# Substitutions in a nanobody against a DUF3168 domain-containing protein

The target was a DUF3168 domain-containing protein.

Target sequence: MSDEQGIRAVADALYTMAERVMDAPTTLEIVPTAPAELPAAMVQMLPGDPVRKRYKNGDWVGVQRWALYLRVAVRDTEQRVGAVEVLQEATDRIEDAVPDLPAGCEFRGTAADGTPTMRDAAEDYETWQVTFSTEFKRTRERR

Starting nanobody, numbered sequentially along the chain: QVQLQESGGGLVQAGGSLRLSCAASGNTDSINSMGWYRQAPGKEREFVAAIFRAGIKFYADSVKGRFTISRDNAKNTVYLQMNSLKPEDTAVYYCASAFRTYWGQGTQVTVSS

Folding the sequences together gives this model.
């Protein structure tokens, strides 16, 4: 399995873990805006080179950054505060969760990069986010 | 892997009350949130209310102040207390996880004028 295939397999494991934690389909390409389809959650792998350190034997340590989004219909301050609290609860569960990483990957941990922040807002909804860093070690395939 | 079963629907006069129940079974430890949606004949399904694991609640504007969502974690059951019912509340009410991964079969609520 190439390094690129390994990184893709890590991302797939993170999507699966997030769906389990949220009890939600988190791989949606387009997050809904219609009130009947809210609240809604989405997970996105954030861009960047995940490789942090390479060893002489070809093993390497990686960090996959990713985001959890929560979109809610905004009606008042109570619902806005509720969205933040939902993300804080989800963060605790994510930091305790163990993804089923592919063979050759050792899970090292997931941590939130900070507290929930607003990503965007429109007249009828707000989108809140938390970003995460998942660290893993990959053993290079050998001849 | 999660099954949802609604109960408590029926016929009621305007101004009356009903309480809907939704019992969850199966792999319920993974359920983070539950809620209610409704669909009237010829209309799109709409959000009614949701309750999350920490007790955080969300309501549609059309029901806020009249409906109350609550949860009994020991019974894995969510309730919708519907007060001051109006004919416009007539619909099939569906229990669902708040992110709509799981759905119940629906229960009819009819509010006569």
């Amino acid at each position: 399995m190439s390094d690129e295939q390994g990184i893709r397999a890590v991302a797939d494991a993170l999507y699966t873990m997030a769906e389990r934690v949220m009890d939600a389909p988190t791989t949606l390409e387009i997050v809904p805006t219609a009130p009947a389809e809210l609240p809604a959650a989405m997970v996105q792998m954030l861009p960047g080179d995940p490789v942090r350190k390479r060893y002489k034997n070809g093993d390497w340590v990686g960090v996959q950054r990713w985001a959890l989004y929560l979109r809610v219909a905004v009606r008042d301050t109570e619902q806005r505060v509720g969205a933040v609290e939902v993300l804080q609860e989800a963060t605790d569960r994510i930091e305790d969760a163990v993804p089923d990483l592919p063979a050759g990957c050792e899970f090292r941990g997931t941590a939130a990069d900070g507290t929930p922040t607003m990503r965007d807002a429109a007249e009828d909804y707000e989108t809140w986010q938390v970003t995460f860093s998942t660290e893993f070690k990959r053993t290079r395939e050998r001849r | 892997q999660v099954q949802l079963q609604e109960s408590g629907g029926g016929l009621v006069q305007a101004g009356g009350s009903l309480r809907l129940s939704c019992a969850a079974s199966g792999n319920t430890d993974s359920i983070n949130s539950m809620g209610w949606y409704r669909q009237a004949p010829g209309k799109e399904r709409e959000f009614v209310a949701a309750i999350f694991r920490a007790g955080i609640k969300f309501y549609a504007d059309s029901v806020k102040g009249r409906f109350t969502i609550s949860r009994d974690n020991a019974k894995n059951t969510v309730y919708l207390q519907m007060n001051s019912l109006k004919p416009e509340d007539t619909a099939v009410y569906y229990c669902a996880s708040a992110f709509r991964t799981y759905w119940g079969q629906g229960t009819q609520v009819t509010v006569s004028s």

All structures and outcomes here were computed, not measured.

## Step 1: Ile31Leu + Ala54Arg

Ile31Leu + Ala54Arg left predicted binding essentially unchanged, so the starting nanobody remained the reference. In CDR2, Ala54 had no consistent partner, whereas Arg54 lay against target Glu89 and formed a salt bridge with Asp92. In CDR1, either residue at 31 only grazed target Asp23. Binder Phe52 and Phe58 lost contact with target Pro39 and Gln79, respectively, perhaps offsetting the gain.

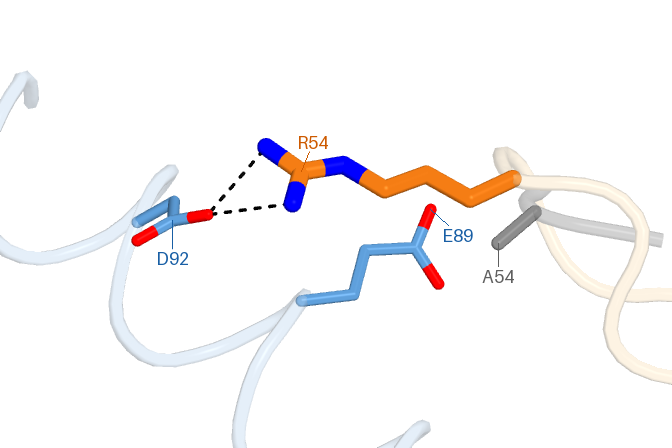
Ala54Arg near target Glu89 and Asp92, with the old side chain gray, the new one orange and target residues blue. These views use one predicted model apiece and draw its polar contacts as dashes; the description keeps to bonds found in a majority of the models.

## Step 2: Asn32Leu + Ala54Arg

Predicted affinity increased with Asn32Leu + Ala54Arg, which became the reference. Asn32 in CDR1 had only skimmed the surface, but Leu32 nestled against target Met22, Glu89 and Arg93 and made a backbone hydrogen bond to Asp23. Arg54 again paired with target Asp92. Comparison with step 1 pointed to Leu32, whose hydrophobic side chain plausibly suited methionine and the aliphatic stems of the charged residues, though it was never tested alone.

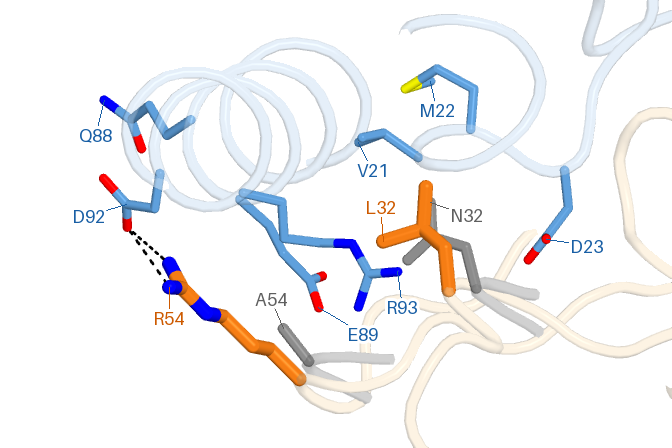
Asn32Leu + Ala54Arg with target Met22, Asp23, Glu89, Asp92 and Arg93.

## Step 3: Arg54Ser + Tyr59Phe

Arg54Ser + Tyr59Phe, both in CDR2, underperformed badly in silico and was dropped. Short, neutral Ser54 lost the salt bridge to target Asp92 and hardly reached Glu89. Binder residue 59 only brushed target Gln79 with either ring, making arginine's removal the likelier cause.

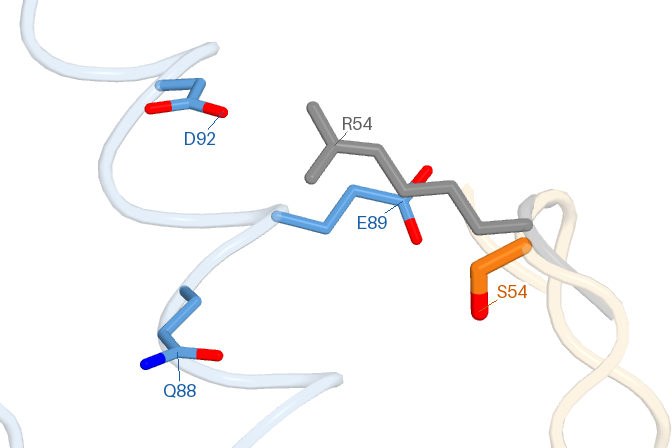
Arg54Ser beside target Gln88, Glu89 and Asp92.

## Step 4: Ile56Tyr + Phe99Tyr

Ile56Tyr + Phe99Tyr was predicted to be severely damaging and was not kept. The variant could not be placed reliably on the target. In the reference, Ile56 in CDR2 rested on target Gly82, Glu85 and Val86, while Phe99 in CDR3 occupied a nonpolar patch of target Met22, Ala24, Pro39, Ala40, Ala41 and Leu70. Extra bulk at 56 or a buried hydroxyl at 99 could have been responsible.

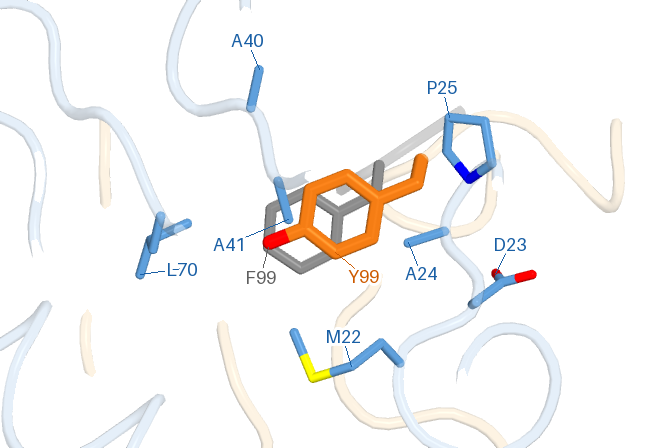
Phe99Tyr among target Met22, Ala24, Ala40, Ala41 and Leu70.

## Step 5: Phe52Asn + Arg100Lys

With Phe52Asn + Arg100Lys, predicted binding was much weaker, and the reference stood. No trustworthy binding geometry emerged. Phe52 in CDR2 had covered target Val86, a job poorly suited to small, polar asparagine. Arg100 in CDR3 had only fleeting contact with target Asp23 and Glu37, so suspicion fell on the missing ring.

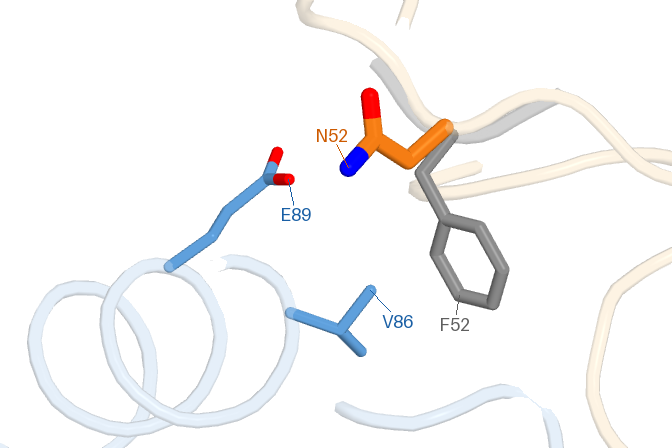
Phe52Asn, overlaid on the reference pose, near target Val86 and Glu89.

## Step 6: Ile31Leu + Arg100Lys

Ile31Leu + Arg100Lys was predicted to stabilize the complex, and both joined the reference. Where Ile31 had made only glancing contacts, Leu31 formed a backbone hydrogen bond to target Arg93. Binder Thr101 also gained a backbone-to-backbone bond with target Asp23, while Lys100 stayed as peripheral as the arginine. The benefit may have come from how the loops settled, and neither substitution could be credited separately.

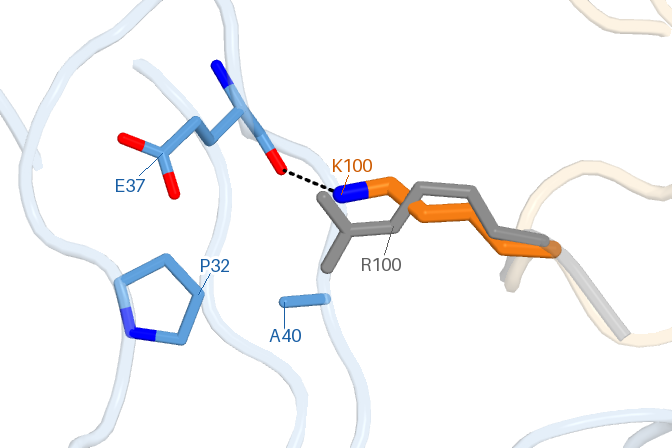
Arg100Lys near target Pro32, Glu37 and Ala40.

## Step 7: Ser33Leu

Ser33Leu alone sharply decreased predicted affinity and was discarded. Ser33 in CDR1 had scarcely met target Asp23, and the variant's placement was uncertain, so contacts did not explain the loss. Leucine may simply have been too large there.

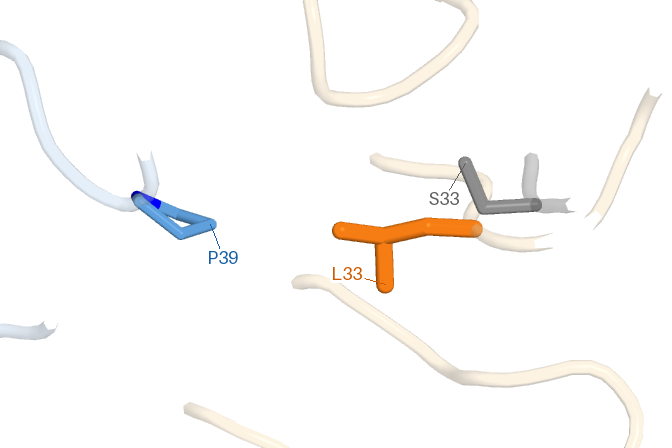
Ser33Leu beside target Pro39.

## Step 8: Lys100Arg + Tyr102Arg

The CDR3 pair Lys100Arg + Tyr102Arg was predicted to destabilize the complex greatly, leaving the reference unchanged. Arg100 hydrogen-bonded to the backbone of target Glu37 and Pro39, and Arg102 replaced tyrosine's packing against target Asp23 with a salt bridge. However, binder Ser30 and Leu31 lost their backbone bonds to target Arg93, as did binder Leu32 to target Asp23. The new polar contacts apparently could not compensate for loosening CDR1.

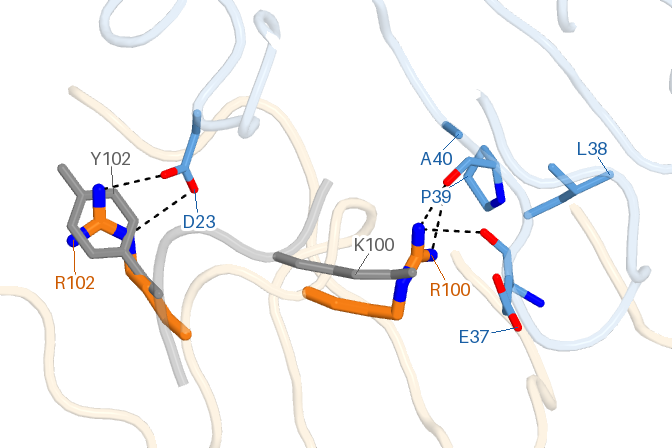
Lys100Arg + Tyr102Arg with target Asp23, Glu37 and Pro39.

## Step 9: Phe99Tyr + Tyr102Leu

Phe99Tyr + Tyr102Leu gave far weaker predicted binding and was set aside. As in step 4, a variant carrying Tyr99 had no dependable pose, consistent with a hydroxyl being unwelcome in the target's nonpolar patch. Removing the binder's Tyr102 ring from target Asp23 could also have contributed.

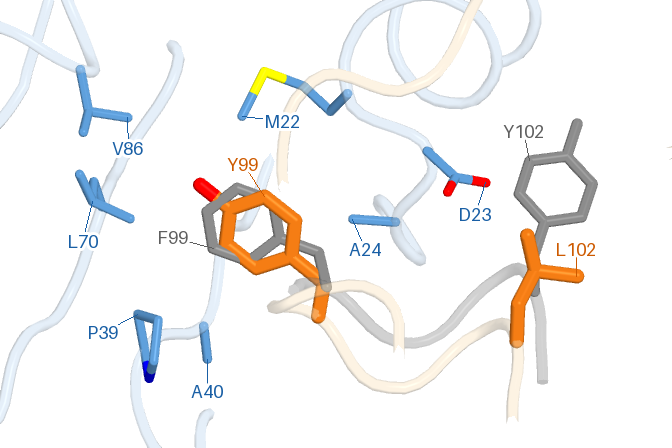
Phe99Tyr + Tyr102Leu near target Met22, Asp23, Pro39 and Leu70.

## Step 10: Leu31Gln + Arg53Val

Leu31Gln + Arg53Val underperformed by a wide margin in silico, so the reference held. Valine removed a positive CDR2 charge from beside target Arg93, which might have been expected to help, but neither new residue kept a steady contact. Backbone bonds from binder residues 30–32 and Thr101 to target Arg93 and Asp23 disappeared, probably outweighing any relief from repulsion.

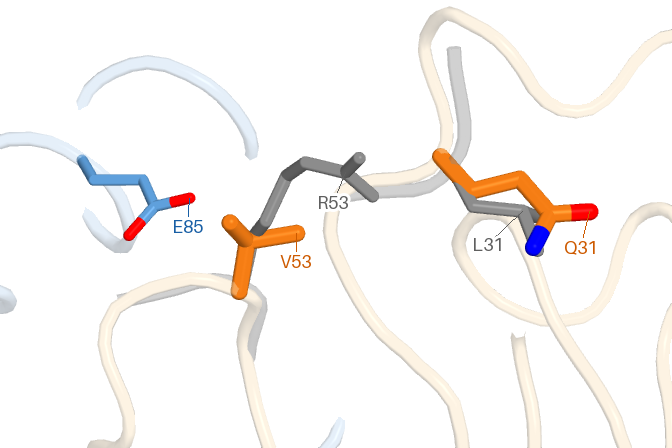
Leu31Gln + Arg53Val with target Glu85, the old binder overlaid on the new pose.

## Step 11: Asp29Gln + Phe58Ser

Predicted affinity fell steeply with Asp29Gln + Phe58Ser, and neither was retained. The modelled complex was too uncertain to interpret. Asp29 in CDR1 had merely brushed target Arg93, whereas Phe58 in CDR2 had covered target Val72, Gly82 and Val86. Losing that hydrophobic cover seemed the greater cost.

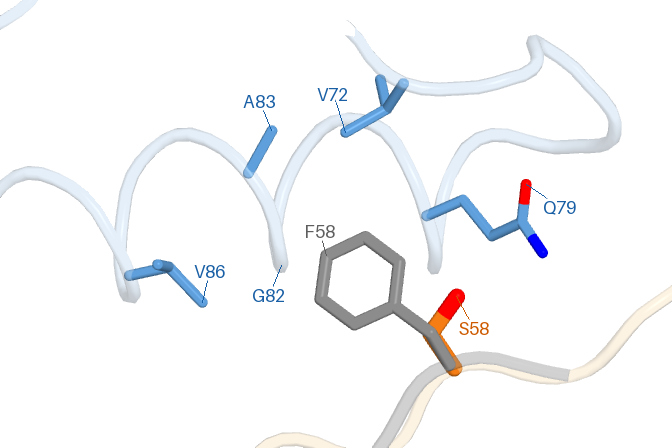
Phe58Ser, superimposed on the reference pose, with target Val72, Gly82 and Val86.

## Step 12: Ser30Asn + Tyr102Val

Ser30Asn + Tyr102Val was predicted to be highly damaging and went no further. Asn30 preserved serine's backbone bond to target Arg93, but Val102 no longer reached target Asp23. Binder Leu31 lost its bond to target Arg93, and binder Thr101 lost bonds to the backbone of target Asp23 and Ala24. The tyrosine ring may have braced this network.

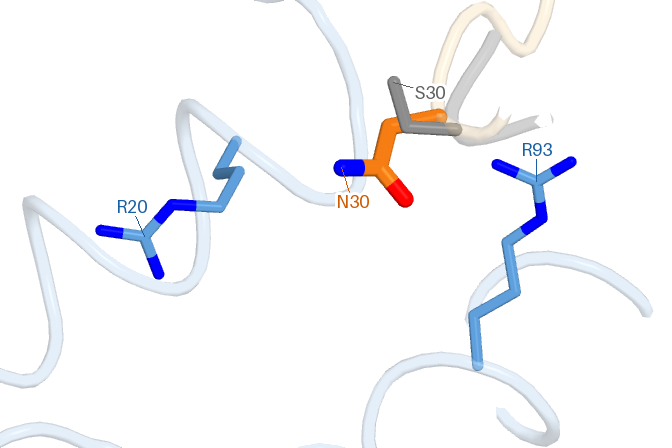
Ser30Asn near target Arg20 and Arg93.

## Step 13: Arg53Lys + Lys100Met

For Arg53Lys + Lys100Met, predicted binding was far weaker, and the reference stayed. No credible pose was found, and the old contacts offered little explanation: binder Arg53 had sat near the like-charged target Arg93, and binder Lys100 had hardly engaged the target.

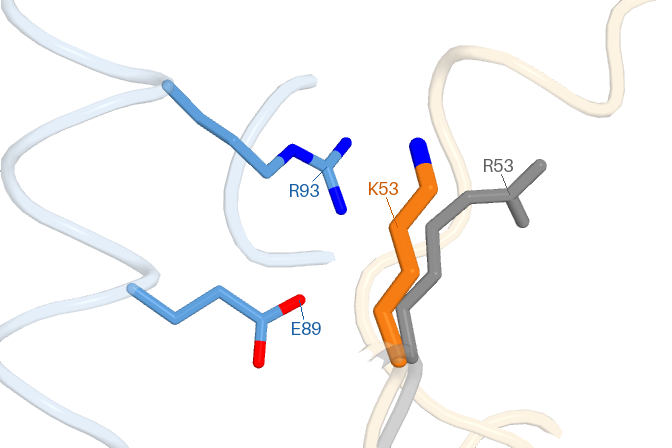
Arg53Lys beside target Glu89 and Arg93.

## Step 14: Ile56Thr

Ile56Thr was predicted to be advantageous and entered the reference. Threonine kept isoleucine's packing against target Gly82 and Val86 while turning the contact with Glu85 into a hydrogen bond. Also beta-branched, but bearing a hydroxyl, it seemed a better match for this partly nonpolar, partly acidic helix face.

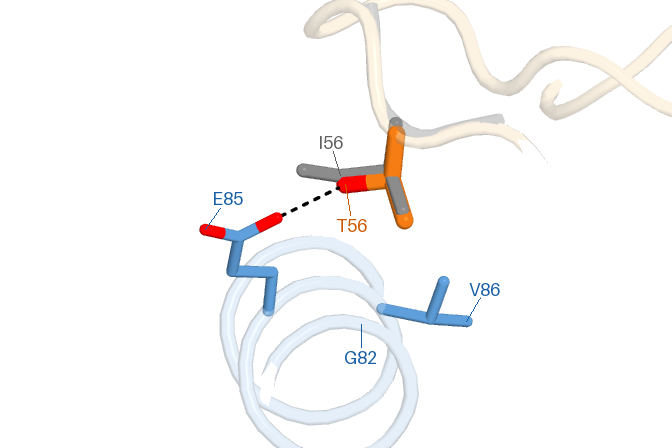
Ile56Thr against target Gly82, Glu85 and Val86.

## Step 15: Arg53Gln + Arg54Val

Arg53Gln + Arg54Val decreased predicted affinity and was not adopted. Gln53 removed the like charge near target Arg93 but made only marginal contacts. Val54 leaned on target Glu85 and Glu89, giving up arginine's backbone bond to Glu89 and salt bridge with Asp92. As in step 3, losing that charge pair was a likely cost.

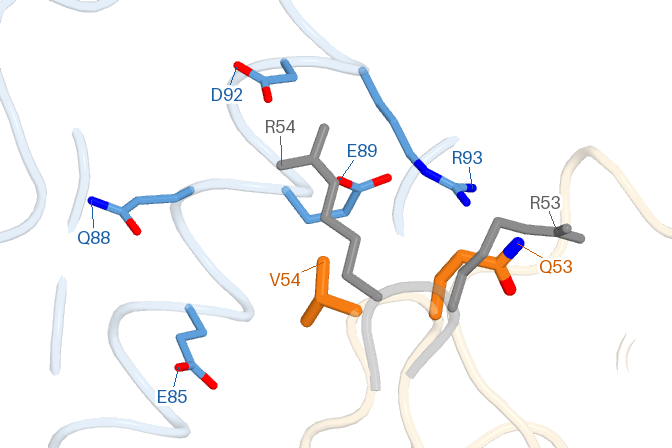
Arg53Gln + Arg54Val with target Glu85, Glu89, Asp92 and Arg93.

## The resulting nanobody

The best design was the step 14 reference, carrying Ile31Leu + Asn32Leu + Ala54Arg + Ile56Thr + Arg100Lys. It far outperformed the start in silico, with a confidently predicted interface.

Final sequence: QVQLQESGGGLVQAGGSLRLSCAASGNTDSLLSMGWYRQAPGKEREFVAAIFRRGTKFYADSVKGRFTISRDNAKNTVYLQMNSLKPEDTAVYYCASAFKTYWGQGTQVTVSS

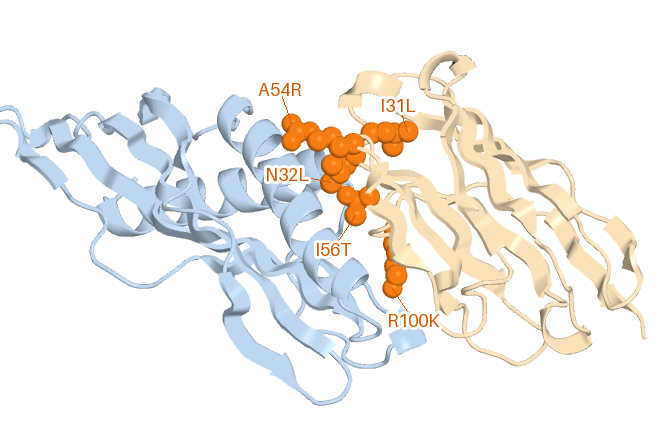
The final complex, with the target pale blue, the binder pale orange and side chains that differ from the start as orange spheres.

## What this target wanted from a binder

The predictions favored hydrophobic anchors: binder Phe99 in the patch around target Met22, Pro39 and Leu70, binder Phe52 and Phe58 around target Val86, and binder Leu32 against target Met22. Along the target's acidic helix, they favored arginine at 54 to reach Asp92 and compact, hydroxyl-bearing threonine at 56 for Glu85. The final model also used the framework, with binder Phe47 on target Leu38 and Pro39, and binder Asp61 and Lys64 bridging to target Arg75 and Asp76, though these positions were never varied.

The best models kept backbone hydrogen bonds from binder residues 30–32 and Thr101 to target Arg93 and Asp23, with the binder's aromatic Tyr102 alongside. The predictions argued against trading that network for a new salt bridge or the removal of a like charge, and against leucine at 33. Less certainly, since the evidence came from paired substitutions, they disfavored a hydroxyl at 99, small polar residues at 52 or 58, and neutral replacements for Arg54.